User: The target is Peptidoglycan domain protein, with this sequence: MANSSKLIPFILQWEGGFVNDPDDLGGATNKGITIGTFTEYKKRKGQKAPTVTDLKNISDAEWHDVFKSLYWDRWKADEIKSQAVANILVDWVWASGSHGIKRPQRLLGMKADGIVGKQTVTAVNAMDAATLFNMIKDDRAKFIDEICKARPKNEKYRKGWMNRINAIRYE

The starting binder is: MEVKELVKKALEKKLSVEETADALSEYITEHKINEQAAENALYPIADGDIEDDDLEDMLYRFYGYAIEFLEKR

Backbone model:
């Protein structure tokens, strides 16, 4: 079964460090976690809203728990047999939010509602892992192509957007 | 327009998702933001079919990456 800790080093390589906006926009971030996301995490745990200082001082263990709780678990990825399939699915949620669920659901012939239930996980595990991994990777590239064709000014970003996708390996 | 004002307008729904993506792309170009993380945050917004909660999250990420880049150059 897949483990979130094996994906985390890949996620962190693409993220920046702590940033705080001195104005009251509420735009503090650390390692891709926004103050808004950190607040939602604390709320789900029944804890007080965090301060910007709490986000600045986020431990590796707490960052890991945020990632697992709000991204990895959206895919129920502990129940996915293939680490490579879990990695590429969950990375897409991190990168794009609900698109990282809806598009794979469509590939599986399921309702693309953005909600991963038992049936979705069963369908993931029923398919040959290497086949499914490549289908997802190709669809991520197709999605970039669609964005660039819909708005030609996006073409300048294609190479950068593909860099992340190409770095995800079946290993 | 400053990135703070742009992000604030987008969060307040004073810009459509399409207008937001265009404005962020123009901001990247105008300020020569050569930062993979900022471009990655633009990606789901550039689609134009992004859920409200996802849009909010990506706007805050973009903002943080843009500020980090500008403060370091």
């Amino acid at each position: 079964m897949a483990n979130s800790s094996k994906l985390i080093p890949f996620i962190l390589q693409w993220e920046g460090g702590f940033v705080n906006d001195p104005d009251d926009l509420g735009g503090a971030t650390n390692k891709g976690i926004t103050i808004g996301t950190f607040t939602e995490y604390k709320k789900r745990k029944g804890q007080k809203a965090p301060t910007v200082t709490d986000l600045k001082n986020i431990s590796d263990a707490e960052w890991h728990d945020v990632f697992k709780s709000l991204y990895w678990d959206r895919w129920k990825a502990d129940e996915i047999k293939s680490q490579a399939v879990a990695n590429i699915l969950v990375d897409w949620v991190w990168a794009s939010g609900s698109h990282g669920i809806k598009r794979p659901q469509r590939l599986l012939g399921m309702k693309a509602d953005g909600i991963v239930g038992k049936q979705t996980v069963t369908a993931v595990n029923a398919m040959d892992a290497a086949t499914l991994f490549n289908m997802i990777k190709d669809d991520r590239a197709k999605f970039i192509d669609e964005i660039c064709k819909a708005r030609p000014k996006n073409e300048k970003y294609r190479k950068g957007w593909m860099n992340r996708i190409n770095a995800i390996r079946y290993e | 327009m400053e990135v703070k004002e742009l992000v604030k307008k987008a969060l307040e729904k004073k810009l459509s998702v399409e207008e937001t993506a265009d404005a962020l792309s123009e901001y990247i170009t105008e300020h020569k933001i050569n930062e993979q993380a900022a471009e990655n945050a633009l990606y789901p917004i550039a689609d134009g079919d992004i859920e409200d909660d996802d849009l909010e999250d990506m706007l805050y990420r973009f903002y943080g990456y843009a500020i980090e880049f500008l403060e370091k150059r």

Reply: Every structure and binding outcome here is computed, not measured.

User: The first step is D54Y, in binder helix 4. Asp54 rests against target Gly97 and hydrogen-bonds to the backbone and side chain of Ser98. Does D54Y disrupt association with the target?

Reply: No, predicted association is essentially unaffected, so the starting design remains the current lead. Tyr54 lies along target Ala95 to Gly97 and hydrogen-bonds to the backbone of Trp94, Ala95 and Ser96, apparently an even trade for the Ser98 bonds.

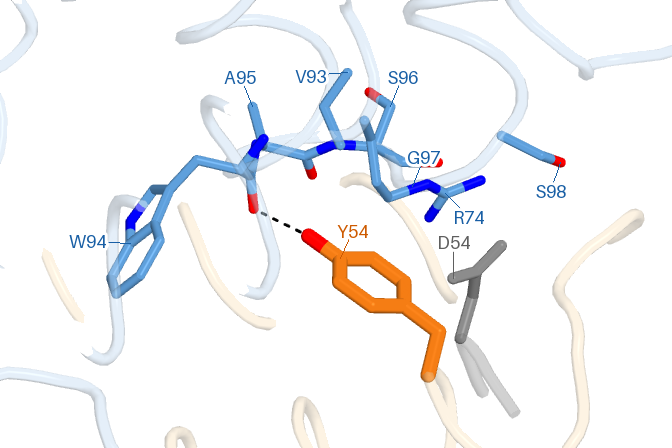
D54Y is shown near target Trp94 to Ser98, with the old side chain gray, the new one orange and target residues blue. Each close-up shows one of several predicted models, with close polar atoms joined by dashes; the discussion ignores those that don't recur across predictions.

User: True or false: D54T, replacing the same aspartate beside target Gly97 and Ser98, strengthens binding.

Reply: False; predicted binding is essentially unchanged. Thr54 only grazes target Ser96, Gly97 and Ser98, which suggests that the aspartate's hydrogen bonds add little overall.

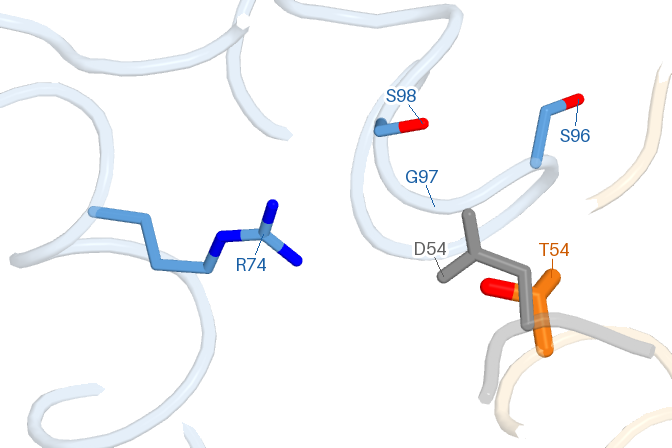
D54T is shown with target Ser96, Gly97 and Ser98.

User: Binder Gln36, in helix 3, contacts target Trp14 and Gly160 and hydrogen-bonds to the Gly160 backbone. Would Q36D strengthen the grip?

Reply: No, it weakens the predicted grip. The variant cannot be placed reliably on the target, so its contacts are unknown. Aspartate is shorter and lacks glutamine's amide donor, so it may be unable to keep the backbone bond.

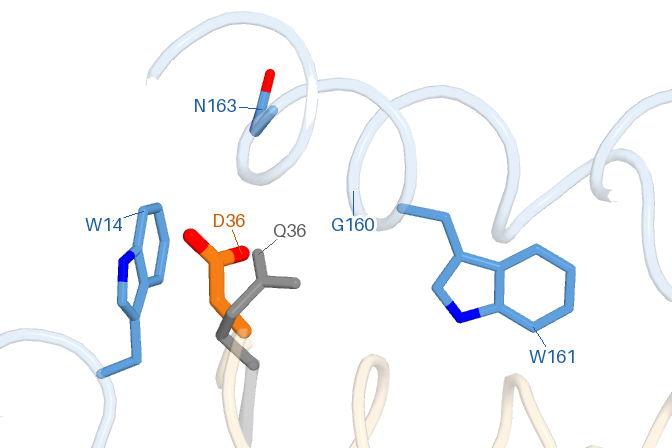
Q36D is shown with target Trp14, Gly160 and Asn163.

User: Binder Ile28, in helix 2, leans on target Tyr157. Does the I28L variant retain less affinity than the current lead?

Reply: No, it is predicted to retain about the same. Leu28 also meets target Tyr157, and a similarly sized hydrophobic side chain probably covers the ring equally well.

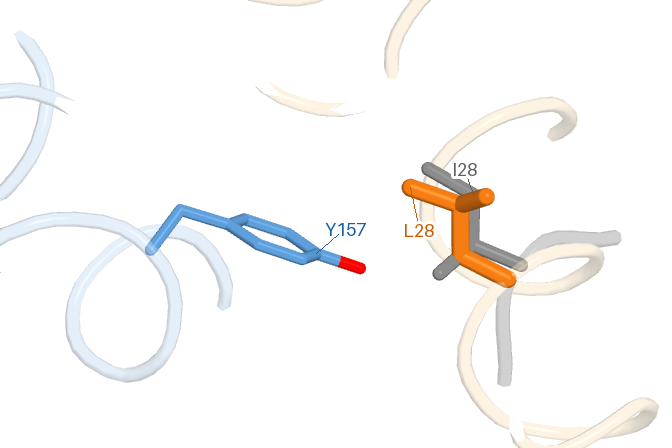
I28L is shown beside target Tyr157.

User: Binder Asp47, in helix 3, hydrogen-bonds to target His99 and sits against Phe143 and Ile147. Is D47S a favourable replacement?

Reply: Yes, it is predicted to be highly favourable, and this variant becomes the current lead. Ser47 keeps the same partners, while binder Tyr43 gains a hydrogen bond to target Trp92 and binder Ala46 meets target Trp161. Burying a charge beside hydrophobic residues is costly, and serine probably avoids that cost while preserving the His99 bond.

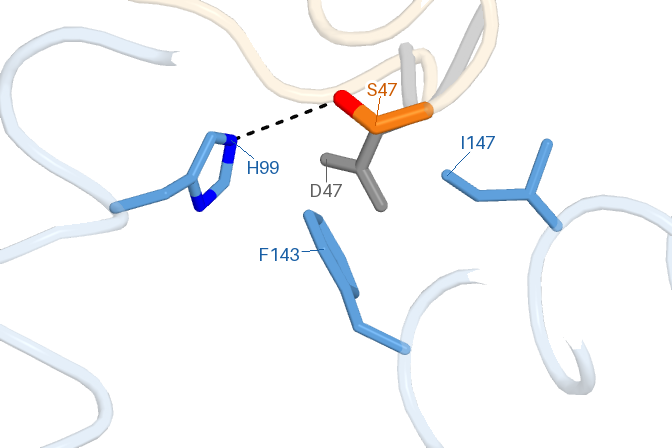
D47S is shown with target His99, Phe143 and Ile147.

User: Binder Pro44, also in helix 3, touches target Ser96. Would you expect P44A to destabilise the complex?

Reply: Yes, the complex is predicted to be less stable. Ala44 still touches target Ser96, so local contacts do not explain this. Farther away, binder Asp22 loses its salt bridge to target Lys153, hinting that proline may help set how the binder sits.

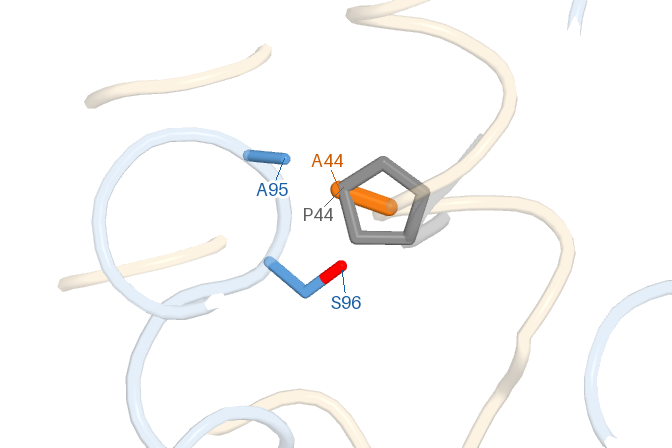
P44A is shown with target Ala95 and Ser96.

User: In the current lead, Met58 of helix 4 only brushes target Trp94 to Gly97. Does M58F disrupt association?

Reply: No, modelled association is about the same, and Met58 stays. Phe58 settles against target Ala95 and Ser96, but these small residues may offer a ring too little surface to matter.

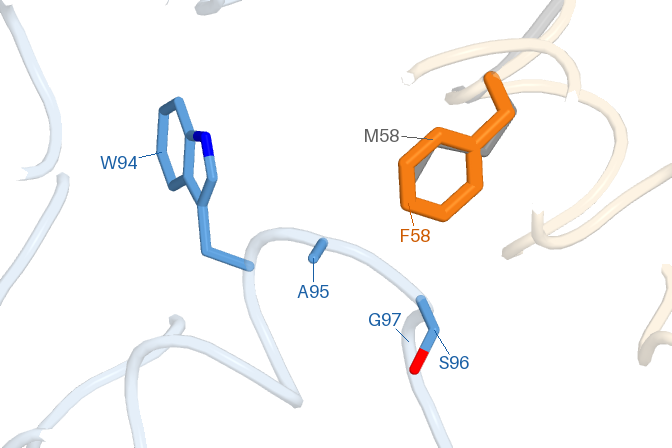
M58F is shown with target Trp94, Ala95, Ser96 and Gly97.

User: Back to binder Ile28, against target Tyr157. True or false: I28M strengthens binding.

Reply: False; computed binding is essentially unchanged. Met28 keeps the contact with target Tyr157. Since isoleucine, leucine and methionine fare alike, the exact shape of this hydrophobic side chain seems unimportant.

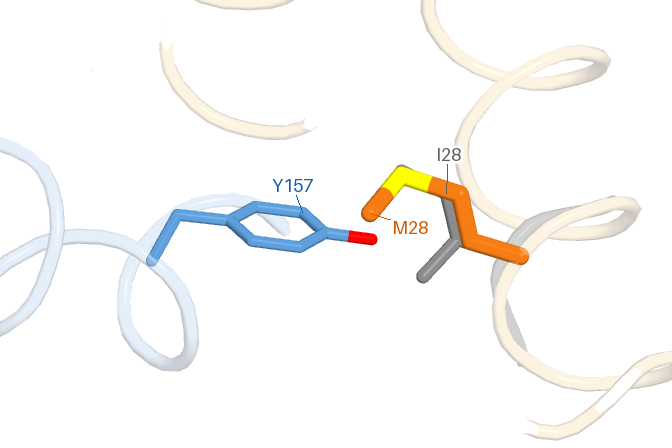
I28M is shown beside target Tyr157.

User: Binder Tyr63, in helix 4, hydrogen-bonds to target Asp21 and lies against both it and Gly27. Would Y63K strengthen the grip?

Reply: Yes, it strengthens predicted binding, making D47S+Y63K the current lead. Lys63 forms salt bridges with target Asp21 and Asp24, although binder Lys4 gives up its own bridge to Asp21. A flexible, positive side chain probably suits this acidic loop better than a neutral ring.

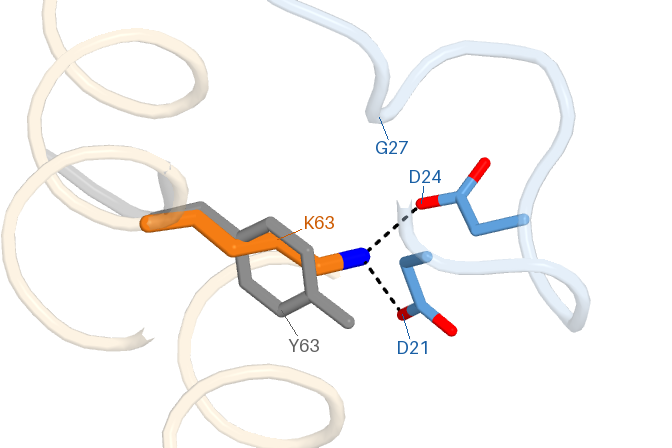
Y63K is shown with target Asp21, Asp24 and Gly27.

User: Binder Tyr65, in helix 4, hydrogen-bonds to target Glu15. Does the Y65N variant retain less affinity than the current lead?

Reply: Yes, it is predicted to retain far less. Asn65 makes only glancing contact with target Glu15 and Gly16. Asparagine can donate hydrogen bonds, but it appears too short to reach the glutamate as tyrosine does.

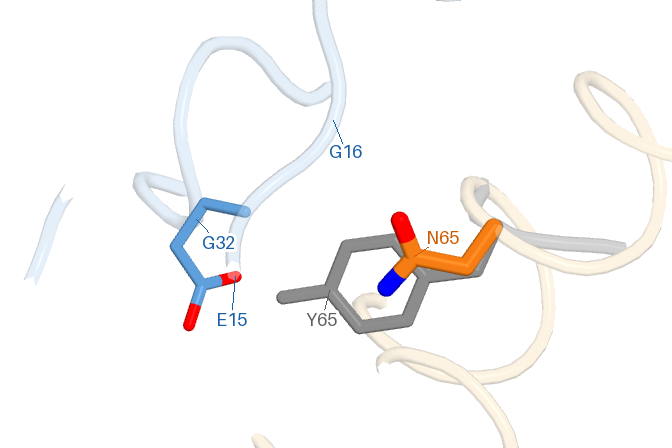
Y65N is shown with target Glu15, Gly16 and Gly32.

User: Binder Lys63 now pairs with target Asp21 and Asp24. Is K63L favourable for binding?

Reply: No, the prediction is unfavourable. Leu63 loses those salt bridges and just skims target Gly27. Binder Lys4 regains its bridge to target Asp21, apparently without making up the loss. With both tyrosine and leucine behind lysine, charge is probably what counts here.

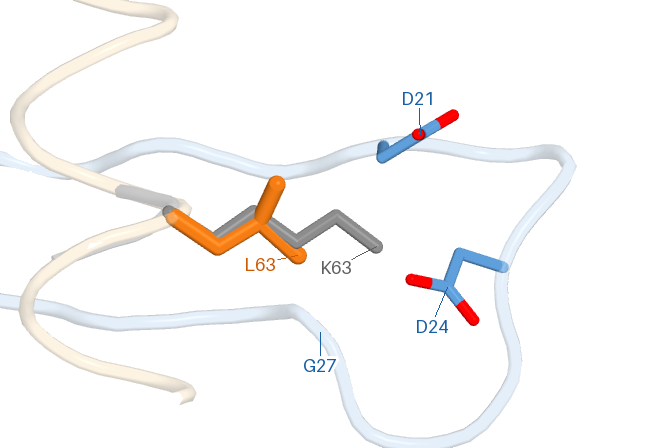
K63L is shown with target Asp21, Asp24 and Gly27.

User: Binder Arg61, in helix 4, hydrogen-bonds to target Tyr71 and the backbones of Gly32 and Trp94, and also rests on Trp94. Would you expect R61Y to destabilise the complex?

Reply: Yes, the predicted destabilisation is large. No dependable bound arrangement emerges, so new contacts cannot be described. Tyrosine's hydroxyl probably cannot replace a guanidinium group that links several parts of the target at once.

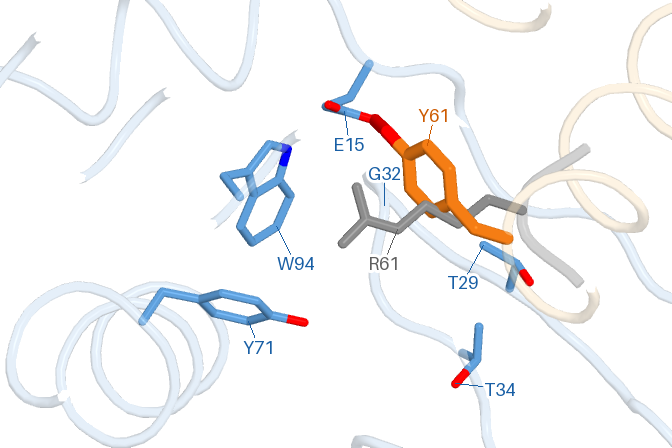
R61Y is shown with target Gly32, Tyr71 and Trp94.

User: Binder Ser25, in helix 2, touches and hydrogen-bonds to target Tyr157. Does S25F disrupt association?

Reply: Yes, association is predicted to weaken. Phe25 contacts target Asn154, Tyr157 and Trp161, but the hydrogen bond is gone, and binder Leu42 loses contact with Tyr157 and Trp161. The bulky ring seems to displace existing packing.

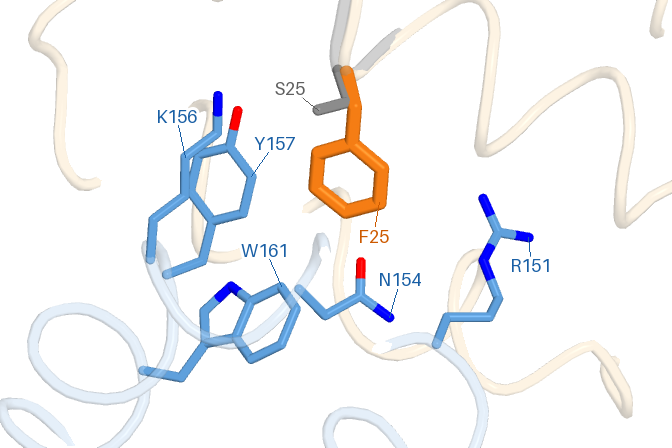
S25F is shown with target Asn154, Tyr157 and Trp161.

User: Binder Asp49, in a loop, hydrogen-bonds through its backbone to target His99. True or false: D49S strengthens binding.

Reply: False; predicted binding hardly moves. Ser49 has only faint contact with target His99, so that backbone bond and the aspartate's charge both seem dispensable.

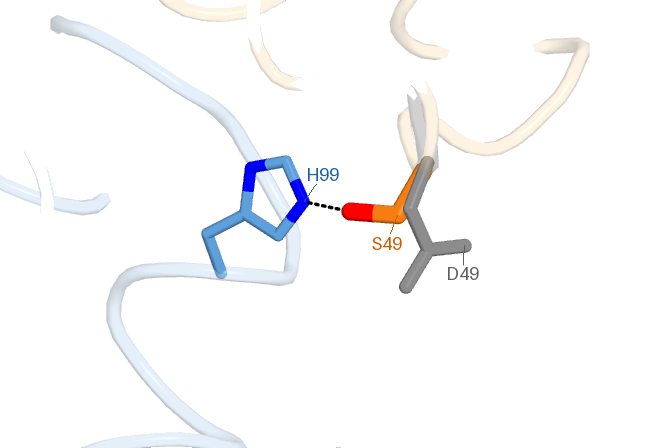
D49S is shown beside target His99.

User: Binder Ala46, in helix 3, nestles against target Trp161. Would A46T strengthen the grip?

Reply: No, it weakens the modelled grip. Thr46 touches target Asn154 as well as Trp161, while binder Leu42 loses its Trp161 contact. The branched side chain may crowd this spot, and threonine generally suits helices less well than alanine.

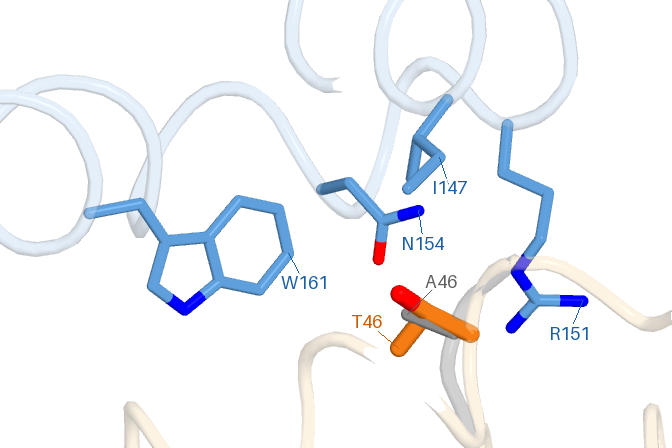
A46T is shown with target Ile147, Asn154 and Trp161.

User: A46S replaces the same alanine against target Trp161. Does this variant retain less affinity than the current lead?

Reply: No, its predicted affinity is about the same, and Ala46 stays. Ser46 still meets target Trp161. Binder Leu42 loses its Trp161 contact here too, so that loss alone cannot explain the threonine result. Bulk or branching is the likelier cause.

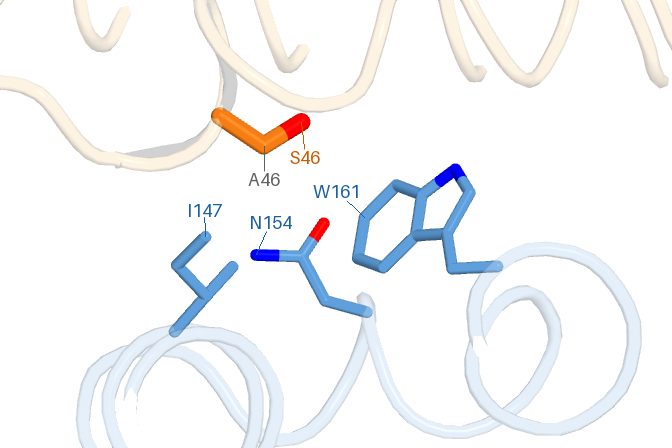
A46S is shown with target Ile147, Asn154 and Trp161.

User: Binder Gly64, in helix 4, scarcely reaches target Val19 and Thr29. Is G64A favourable for binding?

Reply: It is predicted to be neutral, so Gly64 stays. The new methyl group fits against target Val19 and Thr29, while binder Arg61 loses its hydrogen bond to target Tyr71. These effects may cancel, or both may be small.

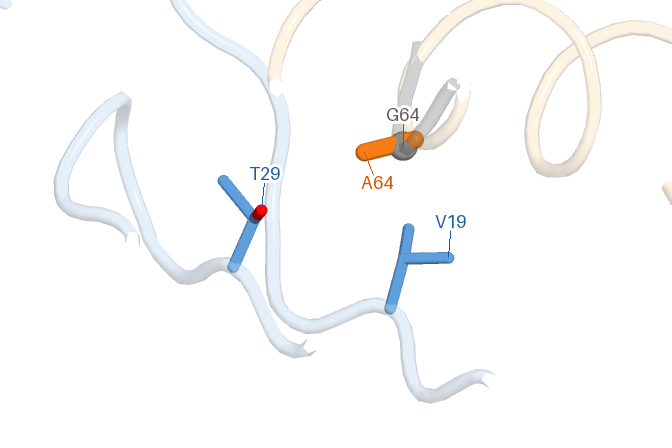
G64A is shown with target Val19 and Thr29.

User: Binder Tyr43, in helix 3, hydrogen-bonds to target Trp92 and sits among Phe143, Ile144, Ile147 and Trp161. Would you expect Y43L to destabilise the complex?

Reply: No, the complex is predicted to be more stable, and Y43L joins the current lead. Leu43 keeps the hydrophobic contacts without the Trp92 bond, and binder Gln36 gains a hydrogen bond to target Asn163. Leucine may fit this nonpolar pocket more comfortably, with no hydroxyl to bury.

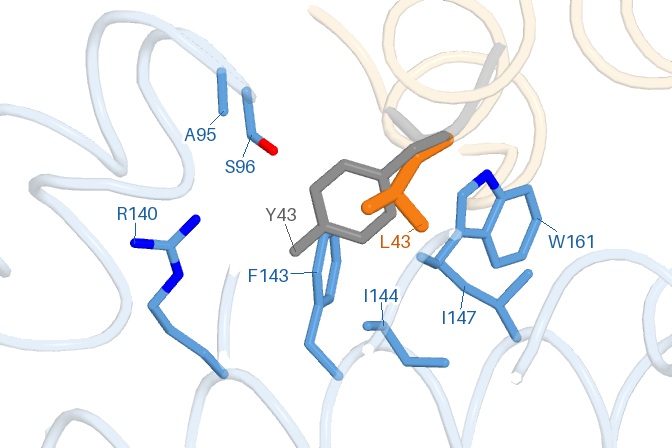
Y43L is shown with target Phe143, Ile144, Ile147 and Trp161.

User: Which design ranks highest overall?

Reply: D47S+Y63K+Y43L is predicted to bind far better than the start, and its interface is modelled with confidence. Its sequence is: MEVKELVKKALEKKLSVEETADALSEYITEHKINEQAAENALLPIASGDIEDDDLEDMLYRFKGYAIEFLEKR

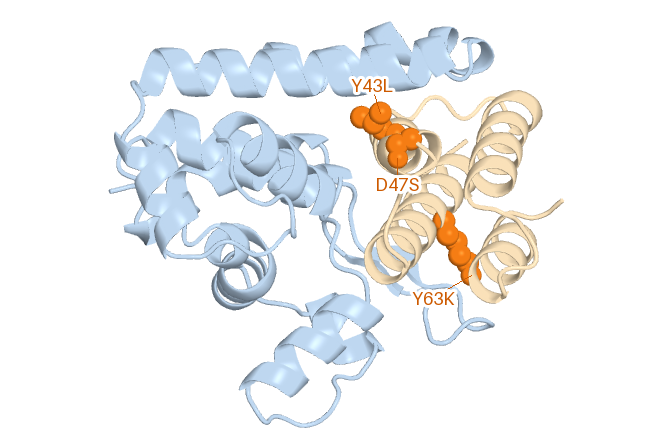
The final complex is shown with the target pale blue, the binder pale orange and the D47S+Y63K+Y43L side chains as orange spheres.

User: What does this target want from a binder?

Reply: On binder helix 4, the predictions favour long side chains with polar tips: Arg61 for target Gly32, Tyr71 and Trp94, Tyr65 for target Glu15, and positive Lys63 for target Asp21 and Asp24. The replacements at 61 and 65 bring the largest predicted losses.

On helix 3, they favour uncharged residues facing target Phe143 and Ile147, namely aliphatic Leu43 and small, polar Ser47, which also bonds to target His99. They also favour keeping binder Gln36 and Pro44. Near target Tyr157 and Trp161, the preference is for small side chains at binder positions 25 and 46, while isoleucine, leucine and methionine all serve at 28.

Binder positions 49, 54, 58 and 64 tolerate the replacements tried, and added contact there brings no predicted gain. The predictions argue against aspartate at 36 or 47, alanine at 44, a bulky ring at 25, branching at 46, and giving up the charge at 63, the hydrogen-bond network at 61 or the reach at 65.